# Varying an antibody Fv against a DUF1828 protein

The target was a DUF1828 domain-containing protein from Carnobacteriaceae.

Target sequence: MAQRNSLDNKVKNTTKYSYIVDCIDKQVHLLVDARDVFYNADDEIDCPLDVVLRKNNYTLQDLMNWDAREIRFIQIIDGNETILNSFSLDVNL

Starting Fv, numbered sequentially along each chain: VH: QITLKESGPTLVKPTQTLTLTCTFSGFSFKLPLVMISWIRQPPGKALEWLASIYAKDQKVYNPSLKSRLTVTKDTSKNQVVLTMTNMDPVDTATYYCARFDMAYADYWGQGTLVTVSS VL: DIQMTQSPSSLSTSVGDRVTITCRASQDINKHVAWYQQKPGKAPKLLIYDASTLQSGVASRFSGSGSGTDFTFTISSLQPEDVATYFCQQIYSPYYTFGQGTKLEIK

Computed backbone of the complex, before any changes:
């Protein structure tokens, strides 16, 4: 940790991850365990959705009950959001 | 009737690259929580997960084997392909592809035995 | 990675007996464990997921319990067709790992 004056010692860069489920009438925010975030063979940041659902105690039925339309994997750095991946739930299940 | 079937060589020489194809039917490989995984089992030993691929571009590799593995898909052919480089006699095993739904392997191929010897 | 340790490694018992197999995870994995049956020369068959939920079409004599690090798989009354190897799998981490298996025989 680099030495900083006392004013700067309380400011740190933070990186967080989240999955956001976009439903017709709400958004559901899923907590992402940073230990499940990794770089794949293509050097892209990944986190498997099924792992996230399990750790949030949700199932596929919950996605269906919410009328989920789209799911986004988000990187959050100092409050700034970047969409890393997204996909729609537009299929026969 | 969900089915998966492994195909490829049954005998490989040390240092060669193994390519195995999983051909599947009976389910849509577009659903975000469905994935296909490669799992191997050396004779008389435990199962070892190798790699997984989701309908999206997400790919997960066993960290101890990551440098040797590539998994790809061809959705037009209902196929997933595993490539494993630099084969060694210790890699002799039955190789399975399996469908995972919410991380449970509910459908497995019958497996293919790959022997690595000179 | 998460190690899954099964006990016992083999078991020989009689038809009608209660069979208990345990699996211990090297860290807390909540209820995120599955149990499989594998007969010689065959692919594994899923029996139980989420520690205690019976897969569709699986006989009710099979059951599972546990959470955290300690999990139990039970056959309430052993049948001849249950001769197989049984193993657990953690599904908490995207890096899946399996127990080494318990070979079950009838004496």
């Amino acid at each position: 940790m680099a030495q900083r004056n006392s004013l700067d010692n309380k400011v740190k860069n933070t990186t967080k991850y989240s999955y956001i489920v976009d439903c017709i009438d709400k958004q559901v925010h899923l907590l992402v365990d940073a230990r499940d975030v990794f770089y794949n063979a293509d050097d892209e940041i990944d986190c498997p959705l099924d792992v996230v659902l399990r750790k949030n105690n949700y199932t596929l039925q919950d996605l269906m009950n919410w009328d989920a339309r789209e799911i986004r994997f988000i990187q959050i750095i100092d409050g700034n959001e970047t969409i890393l991946n997204s996909f729609s739930l537009d299929v026969n299940l | 009737q969900i089915t998966l079937k492994e195909s490829g060589p049954t005998l490989v020489k040390p240092t060669q690259t193994l390519t195995l194809t999983c051909t599947f039917s009976g389910f849509s490989f577009k659903l975000p929580l469905v994935m296909i995984s490669w799992i191997r089992q050396p004779p008389g030993k435990a199962l070892e997960w190798l790699a997984s691929i989701y309908a999206k571009d997400q790919k997960v590799y066993n960290p101890s084997l990551k440098s040797r593995l590539t998994v790809t898909k061809d959705t037009s052919k209902n196929q997933v392909v595993l490539t494993m480089t630099n084969m060694d006699p210790v890699d002799t095993a039955t190789y399975y592809c399996a469908r995972f739904d919410m991380a449970y392997a509910d459908y497995w191929g019958q497996g293919t035995l790959v022997t690595v010897s000179s | 990675d998460i190690q899954m340790t099964q006990s016992p490694s083999s078991l020989s018992t009689s038809v009608g007996d209660r069979v208990t197999i345990t699996c211990r995870a090297s860290q807390d994995i909540n209820k995120h464990v599955a149990w499989y049956q594998q007969k010689p020369g065959k692919a594994p068959k899923l029996l139980i997921y989420d520690a205690s939920t019976l897969q569709s079409g699986v006989a009710s004599r099979f059951s599972g319990s546990g959470s955290g690090t300690d999990f139990t798989f039970t056959i309430s009354s052993l049948q001849p067709e249950d001769v197989a190897t049984y193993f657990c799998q953690q599904i908490y981490s995207p890096y899946y790992t399996f127990g080494q298996g318990t070979k079950l025989e009838i004496k």

All structures and binding outcomes here were predicted by computation, and none was measured in an experiment.

## CDR-L3 beside target R54 and K55

The first step was VL Y96V, at a tyrosine that only grazed target D50 and R54. The variant's predicted binding was on par with that of the starting design, which remained the current lead. The valine made no lasting contact, suggesting that the ring had contributed little.

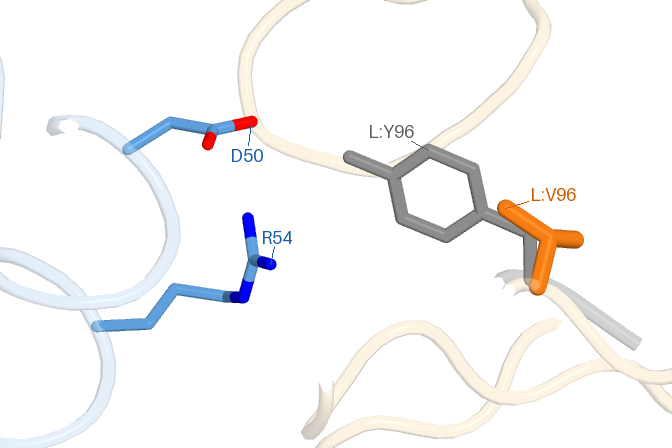
VL Y96V near target D50 and R54, with the old side chain gray, the new one orange and target residues blue. In every panel, a dashed line is a polar contact in that particular model; only those that persist from model to model count as bonds in the text.

VL I91V shortened an isoleucine that lay against target R54 and hydrogen-bonded to it through the binder's backbone. Modelled engagement of the target persisted essentially unchanged, and the swap was not kept. Valine preserved both interactions, so the extra methyl group was probably dispensable.

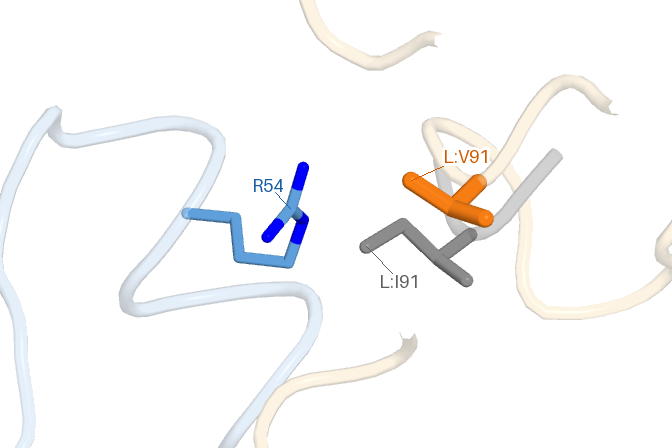
VL I91V beside target R54.

VL Y92K replaced a tyrosine resting on target K55. The model estimated that the swap diminished binding, and it was dropped. The variant could not be placed on the target with confidence, leaving its contacts unknown. Repulsion between the new lysine and target K55 and R35 was a plausible cause.

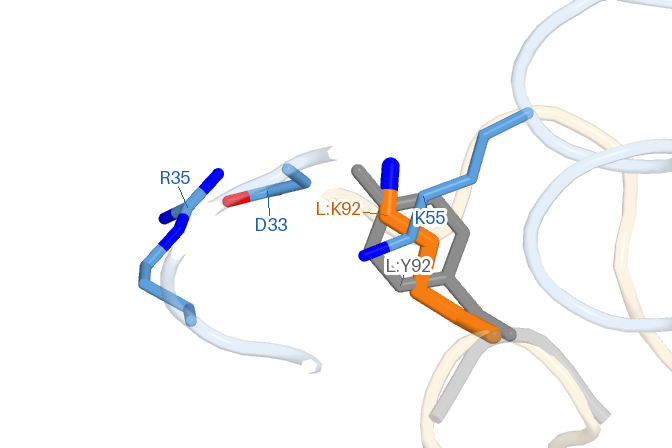
VL Y92K, overlaid on the earlier design's pose, with target D33, R35 and K55.

## The CDR1 loops

VL L31N put a small amide in place of a leucine that touched target L93. Incorporating it was predicted to boost affinity, and the variant became the current lead. The asparagine only brushed target L60, while VH D57 came near the like-charged target D42. These contacts did not explain the gain.

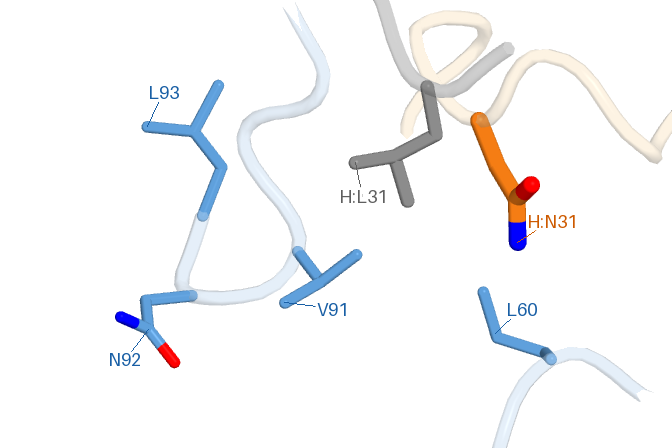
VL's partner chain at VH L31N, with target L60, V91, N92 and L93.

Next came VL H32F, where histidine lay against target R54. Checked in silico, it looked like an upgrade and joined VH N31 in the current lead. Phenylalanine leaned on the same arginine. Its larger, nonpolar ring may have offered a better face to that side chain, since aromatic rings often pair well with arginine.

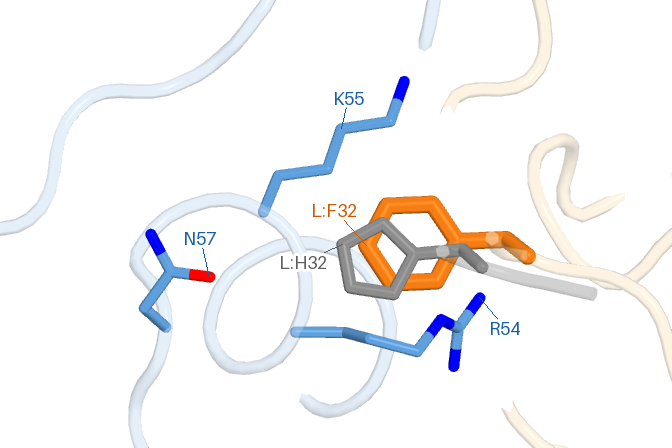
VL H32F with target R54, K55 and N57.

## The CDR3 loops and CDR-H2

One step combined VH A103G/VL Y92D. The alanine had made glancing contact with target D50 and R54, and in the current lead the tyrosine hydrogen-bonded to target R35 and rested on K55. Computed binding was stronger than the lead's, so both swaps were carried forward.

The glycine kept the same faint contacts. The aspartate formed salt bridges with target R35 and K55, plus a backbone hydrogen bond to K55, and VL F32 also reached that lysine. An acid plausibly suited this basic patch, but neither swap was tested alone, so neither could be given the credit.

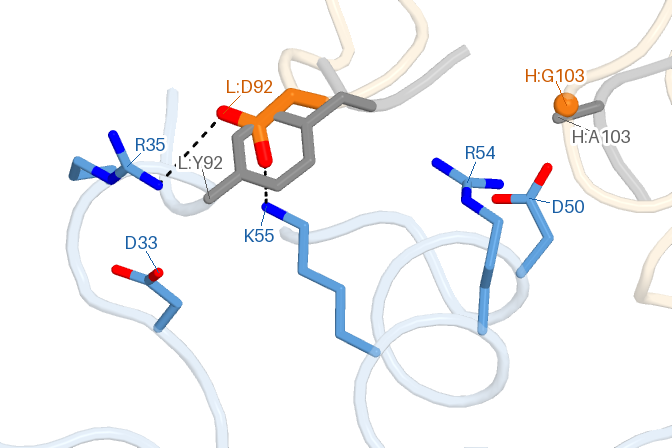
VH A103G/VL Y92D with target D33, R35, D50, R54 and K55.

VH K59F/VL P94V changed a lysine that touched target A41 and shared a backbone hydrogen bond with it, along with a proline seated on target F38 and P48. Predicted engagement waned, and the pair was discarded. Both new residues retained those contacts, but VH K56 lost its hydrogen bond to the backbone of target S88. Removing proline's rigidity might have shifted the fit, though either swap could have been responsible.

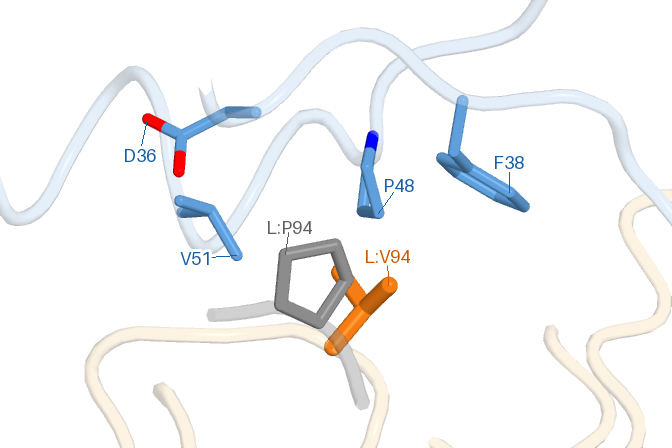
VL P94V with target D36, F38, P48 and V51.

VH M102V altered a methionine that stretched across target D50, L53 and R54 and made a backbone hydrogen bond to R54. By the model's estimate, binding diminished, so methionine stayed. Valine managed only a light touch on R54. The short, branched side chain probably lacked the reach to cover this helical surface.

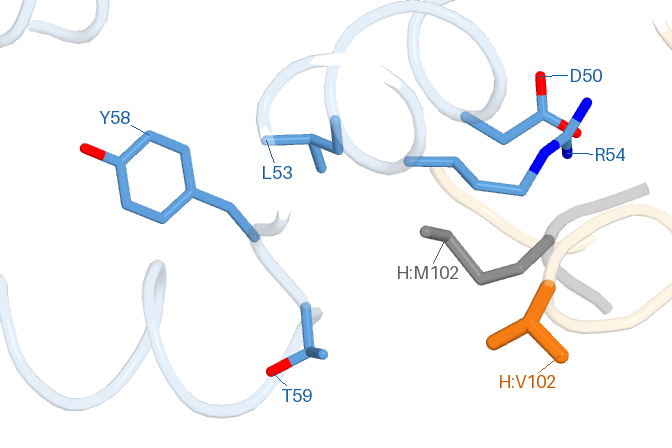
VH M102V with target D50, L53, R54, Y58 and T59.

In VH K56N/Q58K, the original lysine lay on target F87 and hydrogen-bonded to the backbone of S88, while the glutamine hydrogen-bonded to target D46. Incorporating the pair was not expected to alter affinity appreciably, and the current lead stood. VH N56 had no stable contact and VH P32 left target L49 and L89, but VH K58 formed a salt bridge with target E44. The gain and losses may have offset each other.

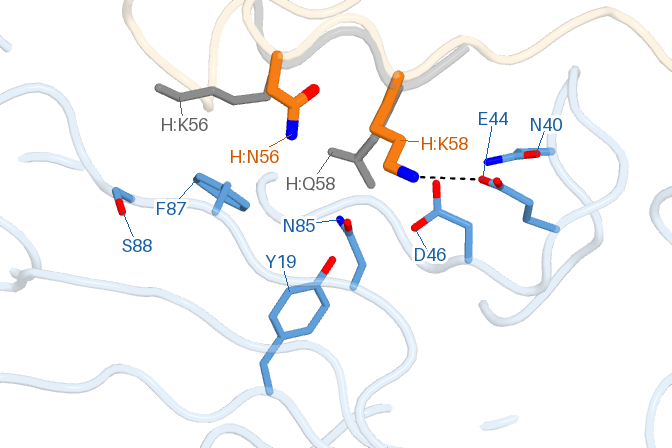
VH K56N/Q58K with target residues including E44, D46, F87 and S88.

## Around target D50, K55 and R35

VH M35N replaced a methionine that had no consistent contact with the target. In silico, the swap looked like an upgrade, and it entered the current lead. The asparagine just reached target D50. Elsewhere, VL P94 gained contact with target V51, and VL D92 approached the like-charged target D36. A small polar residue may have suited the neighborhood of D50, although so faint a contact offered only a partial explanation.

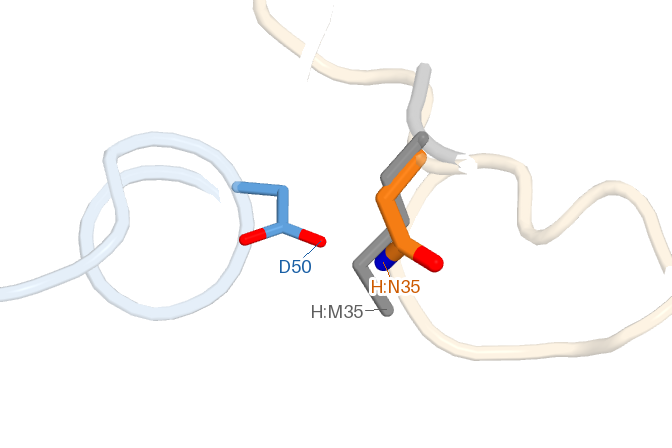
VH M35N near target D50.

VH K56R/VL D92Y exchanged the lysine at target F87 and S88 and the aspartate that formed a salt bridge with target K55 while sitting near D36. Predicted binding was comparable to that of the current lead, which was retained.

Arginine still touched F87 but lacked the S88 bond. Tyrosine hydrogen-bonded to target R35, rested on K55 and kept the backbone bond to it, while VH N31, P32 and K59 lost some packing. Unless arginine compensated for its loss, the salt bridge from VL 92 appeared inessential.

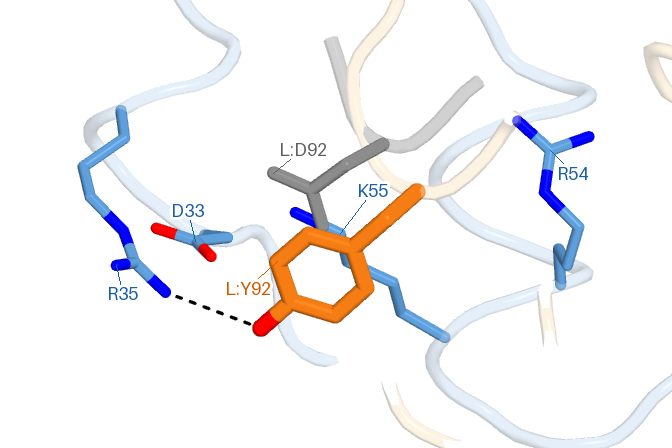
VL D92Y with target D33, R35, R54 and K55.

## The CDR1 edges

VL D28Y changed an aspartate that scarcely reached target R35. Computed engagement held about level, and the swap was left behind. Tyrosine made equally slight contact, and VH P32 slipped off target F87. The position seemed too peripheral for either a charge or a ring to matter much.

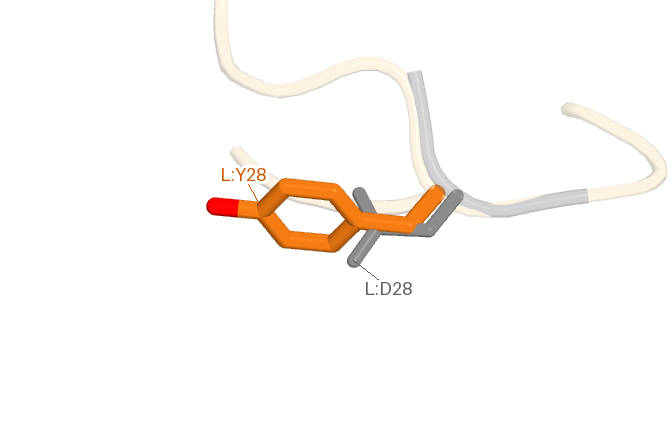
VL D28Y, with no target residue close enough to be drawn.

VH N31R replaced the asparagine that by now rested on target L60. The model estimated weaker binding, so asparagine remained. Arginine only skimmed target L60 and L93, and neighboring VH P32 lost contact with target F87 and L93. A long, charged side chain may have unsettled this hydrophobic edge. Since leucine had also ranked below asparagine, a compact polar residue seemed the best fit.

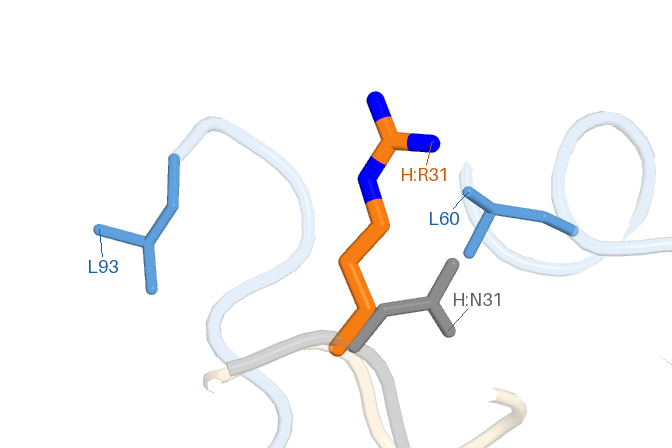
VH N31R with target L60 and L93.

## Target R54, F38 and A41

VL I91Y/Y95F changed the isoleucine against target R54 and a tyrosine against target F38. Incorporating both was predicted to raise affinity, making this variant the current lead. Each new ring kept its predecessor's partner, and the backbone bond to R54 survived. VH Q58 gained a hydrogen bond to target Y19, while VH P32, Q58 and K59 lost packing on target F87, D46 and A41, respectively. Another aromatic face beside the arginine or a less polar ring beside F38 could have helped, but the step did not separate the two.

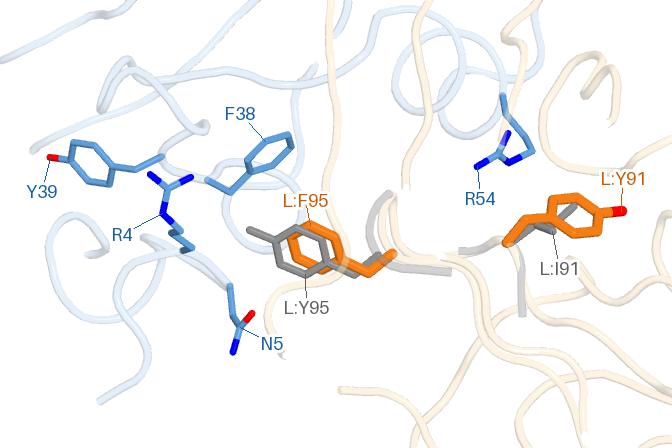
VL I91Y/Y95F with target R4, N5, F38, Y39 and R54.

VH Y61F removed the hydroxyl from a tyrosine lying on target A41. The computational check made it look like a wash, and tyrosine was kept. Phenylalanine maintained the contact, suggesting that the ring alone sufficed.

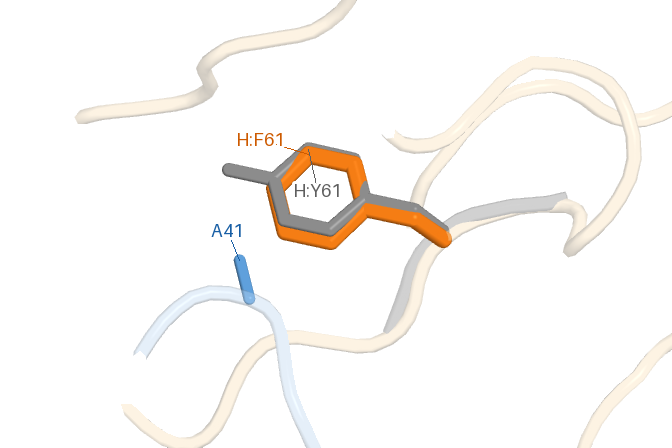
VH Y61F beside target A41.

## The whole interface

The best design carried VH L31N/M35N/A103G and VL H32F/I91Y/Y92D/Y95F. Its predicted binding ranked far above that of the start, and its interface was modelled with confidence.

Final sequence: VH: QITLKESGPTLVKPTQTLTLTCTFSGFSFKNPLVNISWIRQPPGKALEWLASIYAKDQKVYNPSLKSRLTVTKDTSKNQVVLTMTNMDPVDTATYYCARFDMGYADYWGQGTLVTVSS VL: DIQMTQSPSSLSTSVGDRVTITCRASQDINKFVAWYQQKPGKAPKLLIYDASTLQSGVASRFSGSGSGTDFTFTISSLQPEDVATYFCQQYDSPFYTFGQGTKLEIK

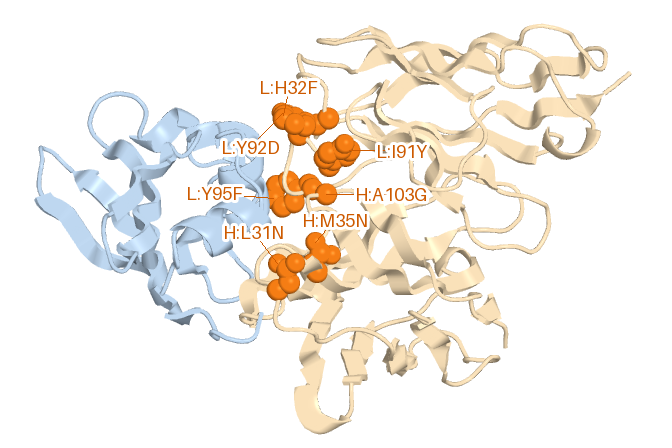
The final complex, with the target pale blue, the binder pale orange and side chains that differ from the start as orange spheres.

The predictions favored covering target R54 with aromatic rings at VL 32 and 91 and a long, flexible methionine at VH 102. Aspartate or tyrosine at VL 92 suited target K55, and asparagine was preferred at VH 31 and 35. Support for VL Y91, P94 and F95 and for VH G103 came only from paired swaps.

In the final model, nonpolar VH P32 and L33 covered the target's leucine patch, and VL P94 and F95 met target F38. VH Y54 hydrogen-bonded to target D50, VH Q58 bonded to target Y19, D46 and C47, and VH K30 paired with target D90. VH K30, P32, L33 and Y54 were never varied, so their importance rested on contacts alone.

The predictions argued against lysine at VL 92, arginine at VH 31, shortening VH 102 to valine, and the combination VH K59F/VL P94V.